Client: A threonine sits among the greasy side chains at this site on a bacterial TetR/AcrR family transcriptional regulator. What suits such a surface?

The target: MRTRARLLRALLALLEEGPFEALSVRRICAEAGIGYATFFRHYPDKTALLDDLAADEISELLRESMAVLSRDDPYQACVALCRYVAEREALWRTLLTGGAAPILRETFVEQAREIAAVHGEPIPKGDCPLDLRITFAISATIEVLAWWLGQEDPPAIEDLARYLSRLVIEPTMRLPL

The starting binder: SKDRVTLIIIGLLMFYKVIYAKMSKHGLKILRNAAKYLRKQIKKTKNPKVKRTLKEMLENVEEMIKRMEEEEN

This is the structural model for those sequences.
């Protein structure tokens, strides 16, 4: 098959065994059955490979979530989100916890400013602005997922989705469960 | 890197805009604003892989806009 697919699969498998920071290109290549020189023809370093994997996983998450939102209620969309994260637990732990937290906060502040700039829905008197509610929902979701990824005995994904619904969706989107 | 974190945040933004759009009588306006935001991000992004992911997100949002327009008709 394609070299890219082998490298991505190898990285996913190795993240189950240990932290990304401890992986060498040689170890990734050995797991993938790919030559060391061949790796560098595709990626300048292991971080570029992780970035490529992350882009794929975000695209898949959105595709699956949109499919669920088209047919089902927001709770089922939360289940789909949680299931996708759980199926790639080690990857999402790498992306959302530890050394990623300062970068998440900095990037989030930057994106929140841009979200406010393009939002056009009028604010009814006495209601929270939509941009604030969505900004809070994003931050809260990251915190809930990071909490779950840090648990030694994490709750089932159905319970995690319920927590998201009750802690985040209900107060920000005014949805009954 | 900062690029992957940006994608996570934009992905969650689209997730919540779609949820809210499904429940709002202004749903089409919300989704059209989301598409406008994505087009802006696509223009700003120089990394081809990030740009590809943002374009896939935009395609998903545009499909949902089409579905909601058909429901109003």
């Amino acid at each position: 098959m394609r070299t890219r697919a082998r490298l991505l699969r190898a990285l996913l498998a190795l993240l189950e065994e240990g932290p990304f920071e401890a992986l060498s290109v040689r170890r990734i290549c050995a797991e993938a059955g790919i030559g060391y020189a061949t790796f560098f023809r595709h990626y300048p370093d292991k971080t570029a490979l992780l970035d490529d994997l992350a882009a794929d996983e975000i695209s898949e998450l959105l595709r699956e979530s949109m499919a669920v939102l088209s047919r089902d209620d927001p709770y089922q969309a939360c289940v789909a989100l949680c299931r996708y994260v759980a199926e790639r637990e080690a990857l999402w732990r790498t992306l959302l916890t530890g050394g990623a937290a300062p970068i998440l906060r900095e990037t989030f502040v930057e994106q929140a400013r841009e979200i406010a700039a393009v939002h056009g829905e009028p604010i009814p008197k006495g209601d929270c602005p939509l941009d604030l509610r969505i900004t809070f929902a994003i931050s809260a979701t990251i915190e809930v997922l990071a909490w779950w990824l840090g648990q030694e005995d994490p709750p089932a994904i159905e319970d995690l989705a319920r927590y998201l619904s009750r802690l985040v969706i209900e107060p920000t989107m005014r949805l009954p469960l | 890197s900062k690029d992957r974190v940006t994608l996570i945040i934009i992905g969650l933004l689209m997730f919540y805009k779609v949820i809210y759009a499904k429940m709002s009588k202004h749903g089409l306006k919300i989704l059209r604003n989301a598409a406008k935001y994505l087009r802006k991000q696509i223009k700003k992004t120089k990394n081809p892989k990030v740009k590809r992911t943002l374009k896939e997100m935009l395609e998903n949002v545009e499909e949902m806009i089409k579905r909601m327009e058909e429901e109003e008709n």

Consultant: That is target Thr141. The binder's first helix runs along this mostly hydrophobic surface, with the second and third helices on its flanks. Every structure and binding outcome here is computed, not measured. Each variant changes the parent, the best binder so far, and the contact partners we name belong to the target.

Client: Binder Met57 touches Leu62, and Met64 touches Met66. Could M57F with M64E weaken the interaction?

Consultant: Unlikely; it is predicted to strengthen it, giving a new parent. Phe57 spans Ile58, Ser59 and Leu62, while Glu64 hydrogen-bonds to Ser70. Either the broader ring or the polar bond could be responsible.

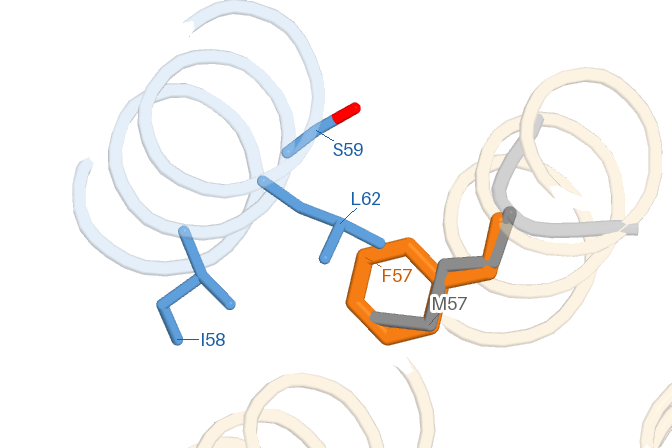
M57F beside target Ile58, Ser59 and Leu62, with the old side chain gray, the new orange and the target blue. Dashes in these pictures mark polar contacts in a single prediction; the discussion ignores those that don't recur across predictions.

Client: Binder Tyr16 hydrogen-bonds to Thr141 beside Ala137, Val168 and Ile169. Tyr37 bonds to Gln111 and covers Glu114, Ile115 and Val118. Would Y16L with Y37G beat the parent?

Consultant: Probably not; it should fall far short. The binder shifts, Leu16 meets Ile138 and Thr141 without the bond, and Gly37 only grazes Glu114. Losing both rings and hydroxyls plausibly costs grip.

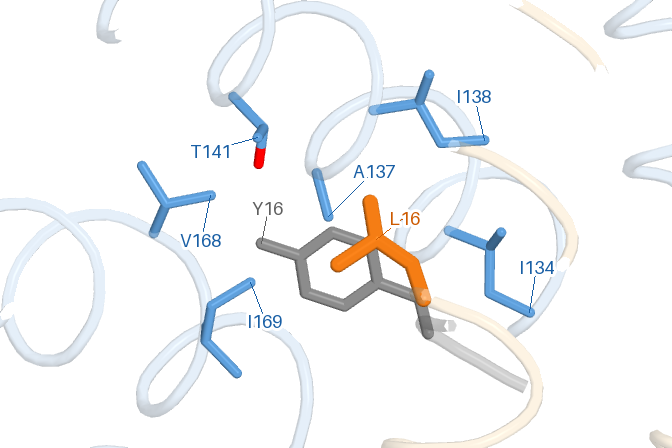
Y16L near target Ala137, Ile138 and Thr141.

Client: Binder Ile19 rests against Leu69, Pro74 and Met173. True or false: Y16A, replacing that tyrosine at Thr141, plus I19H binds less tightly.

Consultant: True, far less by prediction, with no reliable placement. Alanine may leave a cavity, and polar histidine may suit those greasy neighbors poorly.

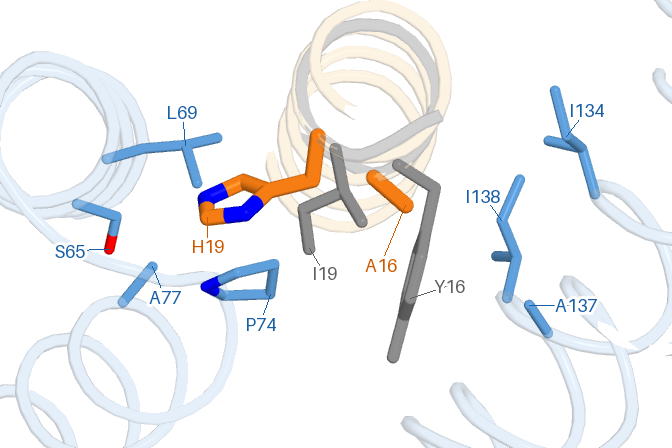
Y16A and I19H overlaid on the parent's pose, near target Leu69, Pro74 and Ala137.

Client: Binder Arg4 forms a salt bridge with Asp51, Ile19 sits by Leu69, and Glu64 bonds to Ser70. Could R4I, I19D and E64Y weaken binding?

Consultant: Yes, the predicted loss is large. Ile4 touches Asp51 without pairing charges, and Tyr64 merely leans on Ser70. Asp19 gains a salt bridge to Arg174, but a charge beside Leu69 may be costly.

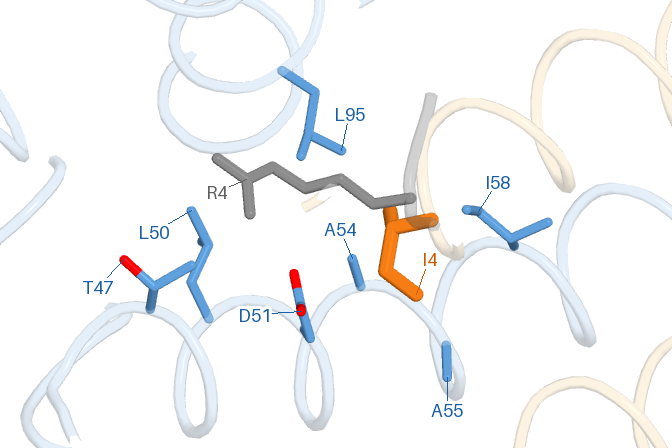
R4I near target Leu50, Asp51 and Ala54.

Client: Binder Ile8 contacts Ile58 and Leu96; Tyr20 contacts Leu130 and Met173. If built, would I8L with Y20I outdo the parent?

Consultant: Most likely, yes, so both are carried forward. Leu8 reaches Ile58, Trp92 and Ile142, while Ile20 keeps the tyrosine's partners. Better hydrophobic fit could explain it, though neither change is isolated.

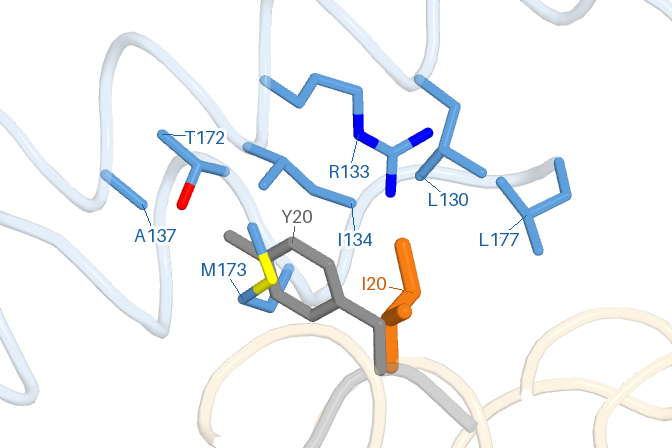
Y20I near target Leu130 and Met173.

Client: Binder Ile19 now also touches Ile169, and Tyr37 still bonds to Gln111. True or false: I19L with Y37F binds less tightly.

Consultant: True; predicted binding is much weaker, and the pose is uncertain. Phenylalanine lacks the bonding hydroxyl and leucine branches differently, but the cause is unresolved.

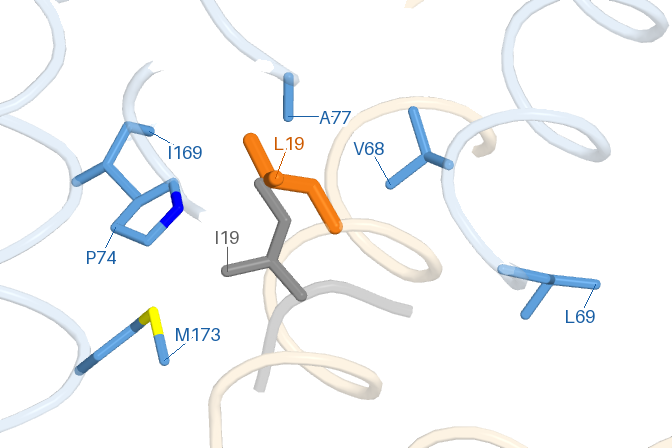
I19L near target Leu69, Pro74, Ile169 and Met173.

Client: Binder Tyr37 also lies against Glu114 and Val118, and Asn60 against Met66. Could Y37L with N60G loosen the hold?

Consultant: Yes, it is expected to. Neither replacement keeps a lasting target contact, so both flanking helices probably lose support.

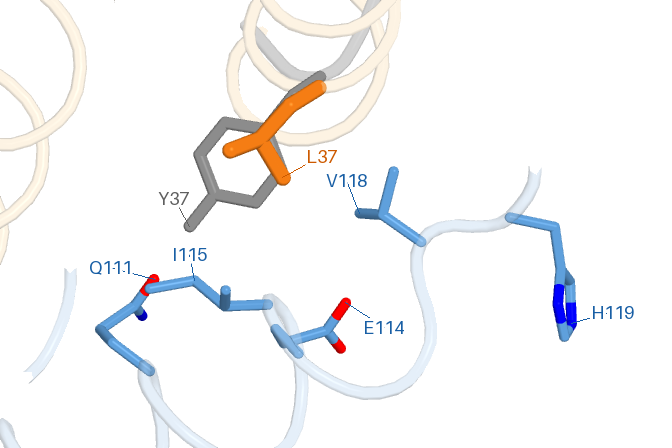
Y37L near target Gln111, Glu114 and Val118.

Client: Binder Gly11 grazes Leu62, Tyr37 bonds to Gln111, and Lys40 has no regular partner. Would G11A, Y37F and K40R beat the parent?

Consultant: Probably not; the prediction falls well short. Ala11 meets Leu62 and Arg40 skims Glu114 and Val118. Phe37 retains Val118 but loses Gln111, again suggesting that the hydroxyl matters.

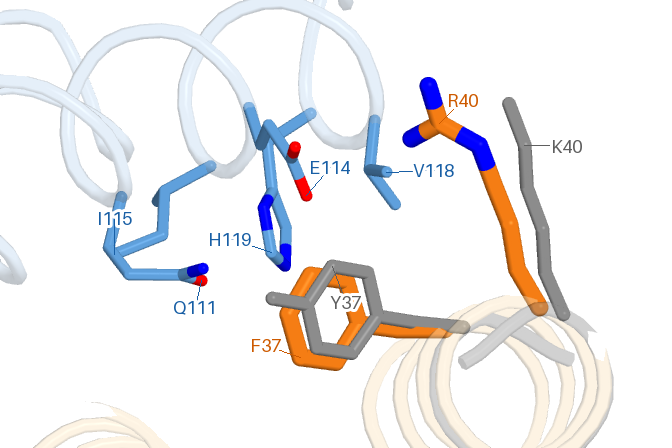
Y37F and K40R near target Gln111, Glu114 and Val118.

Client: Binder Leu12 nestles against Ile138 and Ile142, Tyr16 bonds to Thr141, and Thr53 brushes Ala55 and Ser59. True or false: L12T, Y16A and T53W together bind less tightly.

Consultant: True, by a wide computed margin, and no dependable pose emerges. Shrinking two central side chains may hollow out the interface, or tryptophan may crowd its edge.

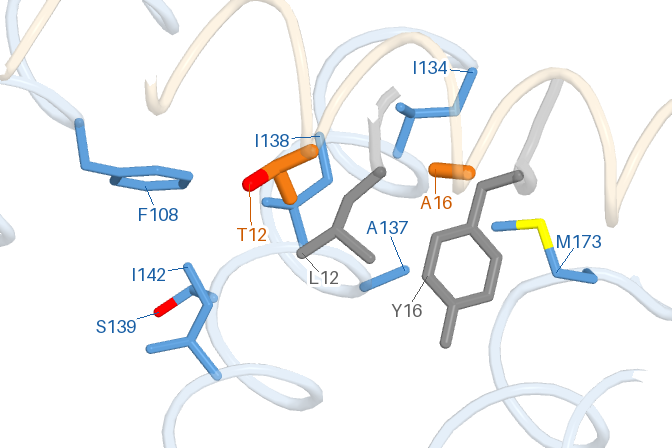
L12T and Y16A overlaid on the parent's pose, near target Ala137, Ile138 and Ile142.

Client: Binder Arg4 pairs with Asp51 beside Leu50 and Ala54, and Ile19 sits between Leu69 and Pro74. Could R4L with I19F weaken the interaction?

Consultant: Yes, sharply, in the prediction. The binder moves, leaving Leu4 with only Ala54 and Phe19 against Ala77 and Ile169. The lost salt bridge and the bulkier ring are both suspects.

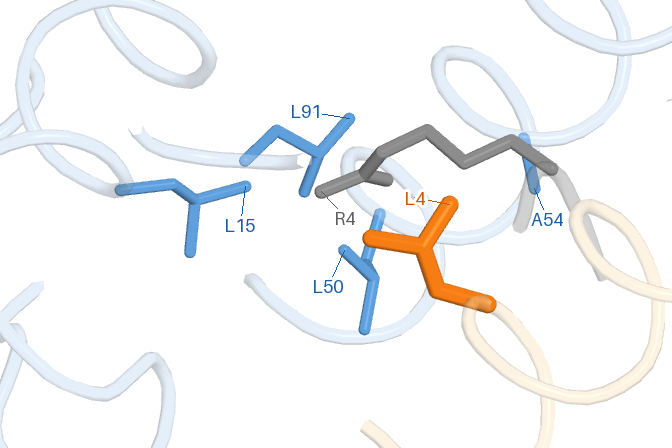
R4L near target Leu50 and Ala54, with the parent overlaid on the new pose.

Client: Binder Tyr16 touches Ala137, Val168 and Met173 besides Thr141, and Asn60 touches Met66. Assuming Y16V with N60G were built, would it win?

Consultant: Probably not; it should bind more weakly. In a shifted pose, Valine at 16 contacts Ile138 and Thr141, and Gly60 hardly reaches Leu69. Like leucine and alanine, valine lacks tyrosine's length and hydroxyl, which may be the shared problem.

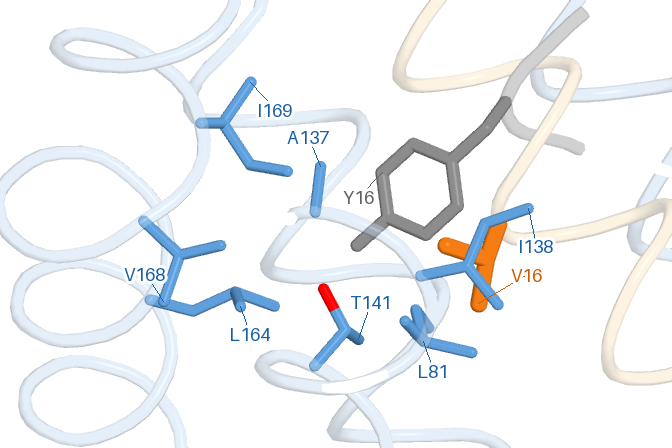
Y16V near target Ile138, Thr141 and Val168.

Client: Binder Ile9 contacts Thr107, Phe108 and Gln111; Phe15 contacts Ser65, Leu69, Ala77 and Leu81; Lys29 bonds to Pro122's backbone. True or false: I9N, F15M and K29F bind less tightly.

Consultant: True; the modelled drop is steep, with no trustworthy pose. Burying polar asparagine, removing the ring or losing the backbone bond could each contribute.

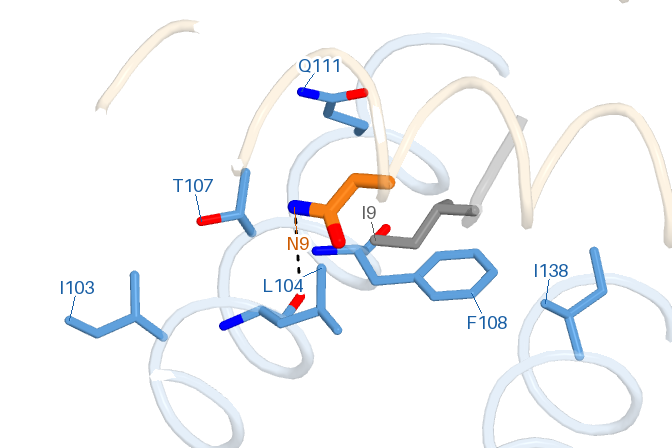
I9N near target Thr107, Phe108 and Gln111.

Client: Binder Gly11 grazes Leu62 and Asn60 touches Met66. Arg52 pairs with Asp52 and Asp56 but lies near the target's own Arg4. Could G11A, R52E and N60L weaken binding?

Consultant: Unlikely; predicted binding strengthens, and this becomes the parent. Ala11 meets Leu62, and Leu60 covers Leu62, Arg63 and Met66. Glu52 has no stable partner, while binder Lys49 picks up Asp56, though it nears target Arg4. Added hydrophobic cover may help, but the changes share the credit.

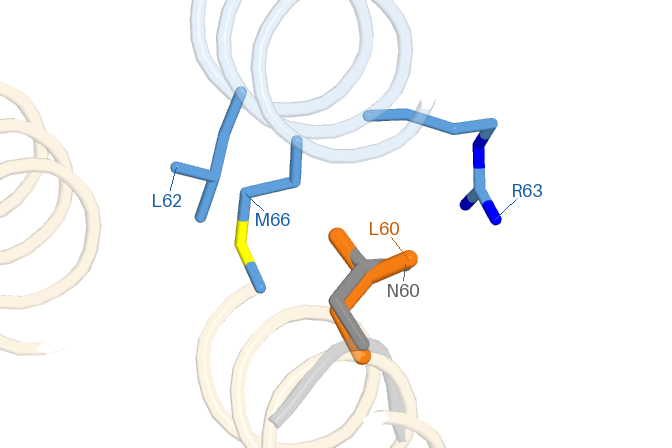
N60L beside target Leu62, Arg63 and Met66.

Client: Binder Val5 touches Ile103, Leu104 and Thr107; Ile19 touches Leu69, Pro74 and Met173; Met23 touches Met173 and Arg174. Would V5A, I19L and M23A beat the parent?

Consultant: Probably not; they are predicted to be about even, so the parent stays. The alanines keep some of their partners, and Leu19 keeps all and adds Ile169. Leucine seems tolerable here, which casts more suspicion on Y37F in their earlier pairing.

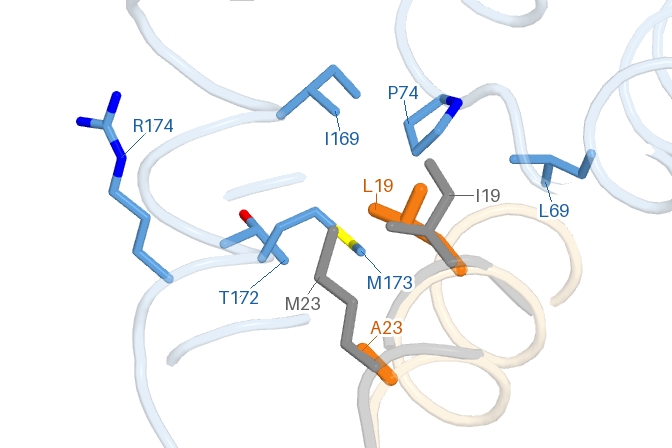
I19L and M23A near target Leu69, Pro74, Met173 and Arg174.

Client: Binder Gln41 skims Gln111 and Glu114, and Thr53 skims Ala55 and Ser59. True or false: Q41N with T53S binds less tightly.

Consultant: True, and the predicted loss is large. The binder shifts, Asn41 loses touch and Ser53 hydrogen-bonds to Ser59. These local contacts do not explain so big a drop.

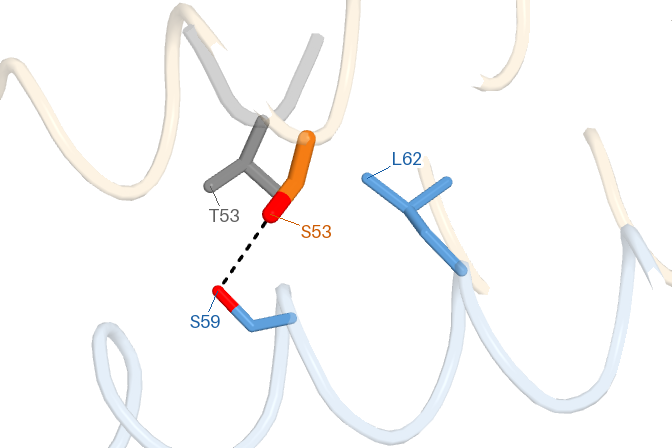
T53S near target Ser59 and Leu62, with the parent overlaid on the new pose.

Client: Which design is best overall?

Consultant: The one carrying I8L, G11A, Y20I, R52E, M57F, N60L and M64E. It is predicted to bind far better than the start, with a confidently modelled interface.

Its sequence: SKDRVTLLIIALLMFYKVIIAKMSKHGLKILRNAAKYLRKQIKKTKNPKVKETLKEFLELVEEEIKRMEEEEN

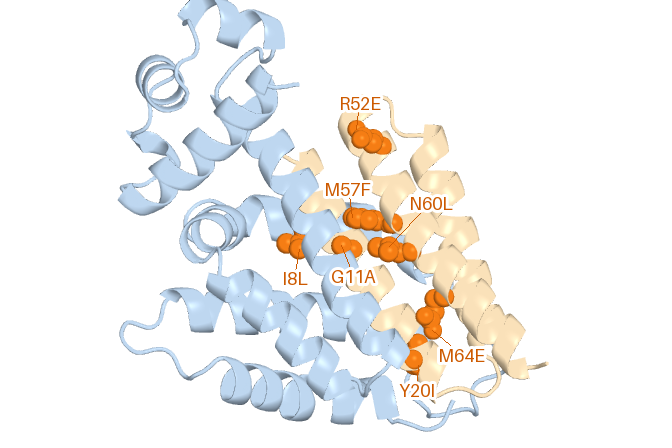
The final complex, target pale blue and binder pale orange, with changed side chains as orange spheres.

Client: So what does this target want?

Consultant: The predictions favor a hydrophobic first helix: binder Leu8 at Trp92, Ile9 at Phe108, Leu12 at Ile138, Phe15 at Leu81, isoleucine or leucine at 19 by Pro74, and Ile20 at Leu130. Ala11, Phe57 and Leu60 cover target Leu62.

They also favor polar anchors: binder Tyr16 to Thr141, Tyr37 to Gln111 and Arg4 to Asp51, with Glu64 reaching Ser70 at the rim. They disfavor replacing those tyrosines or that arginine, putting polar side chains at 9, 12 or 19, a bulky ring at 19, or glycine at 60. Since the changes always come in groups, each single-position preference remains an inference.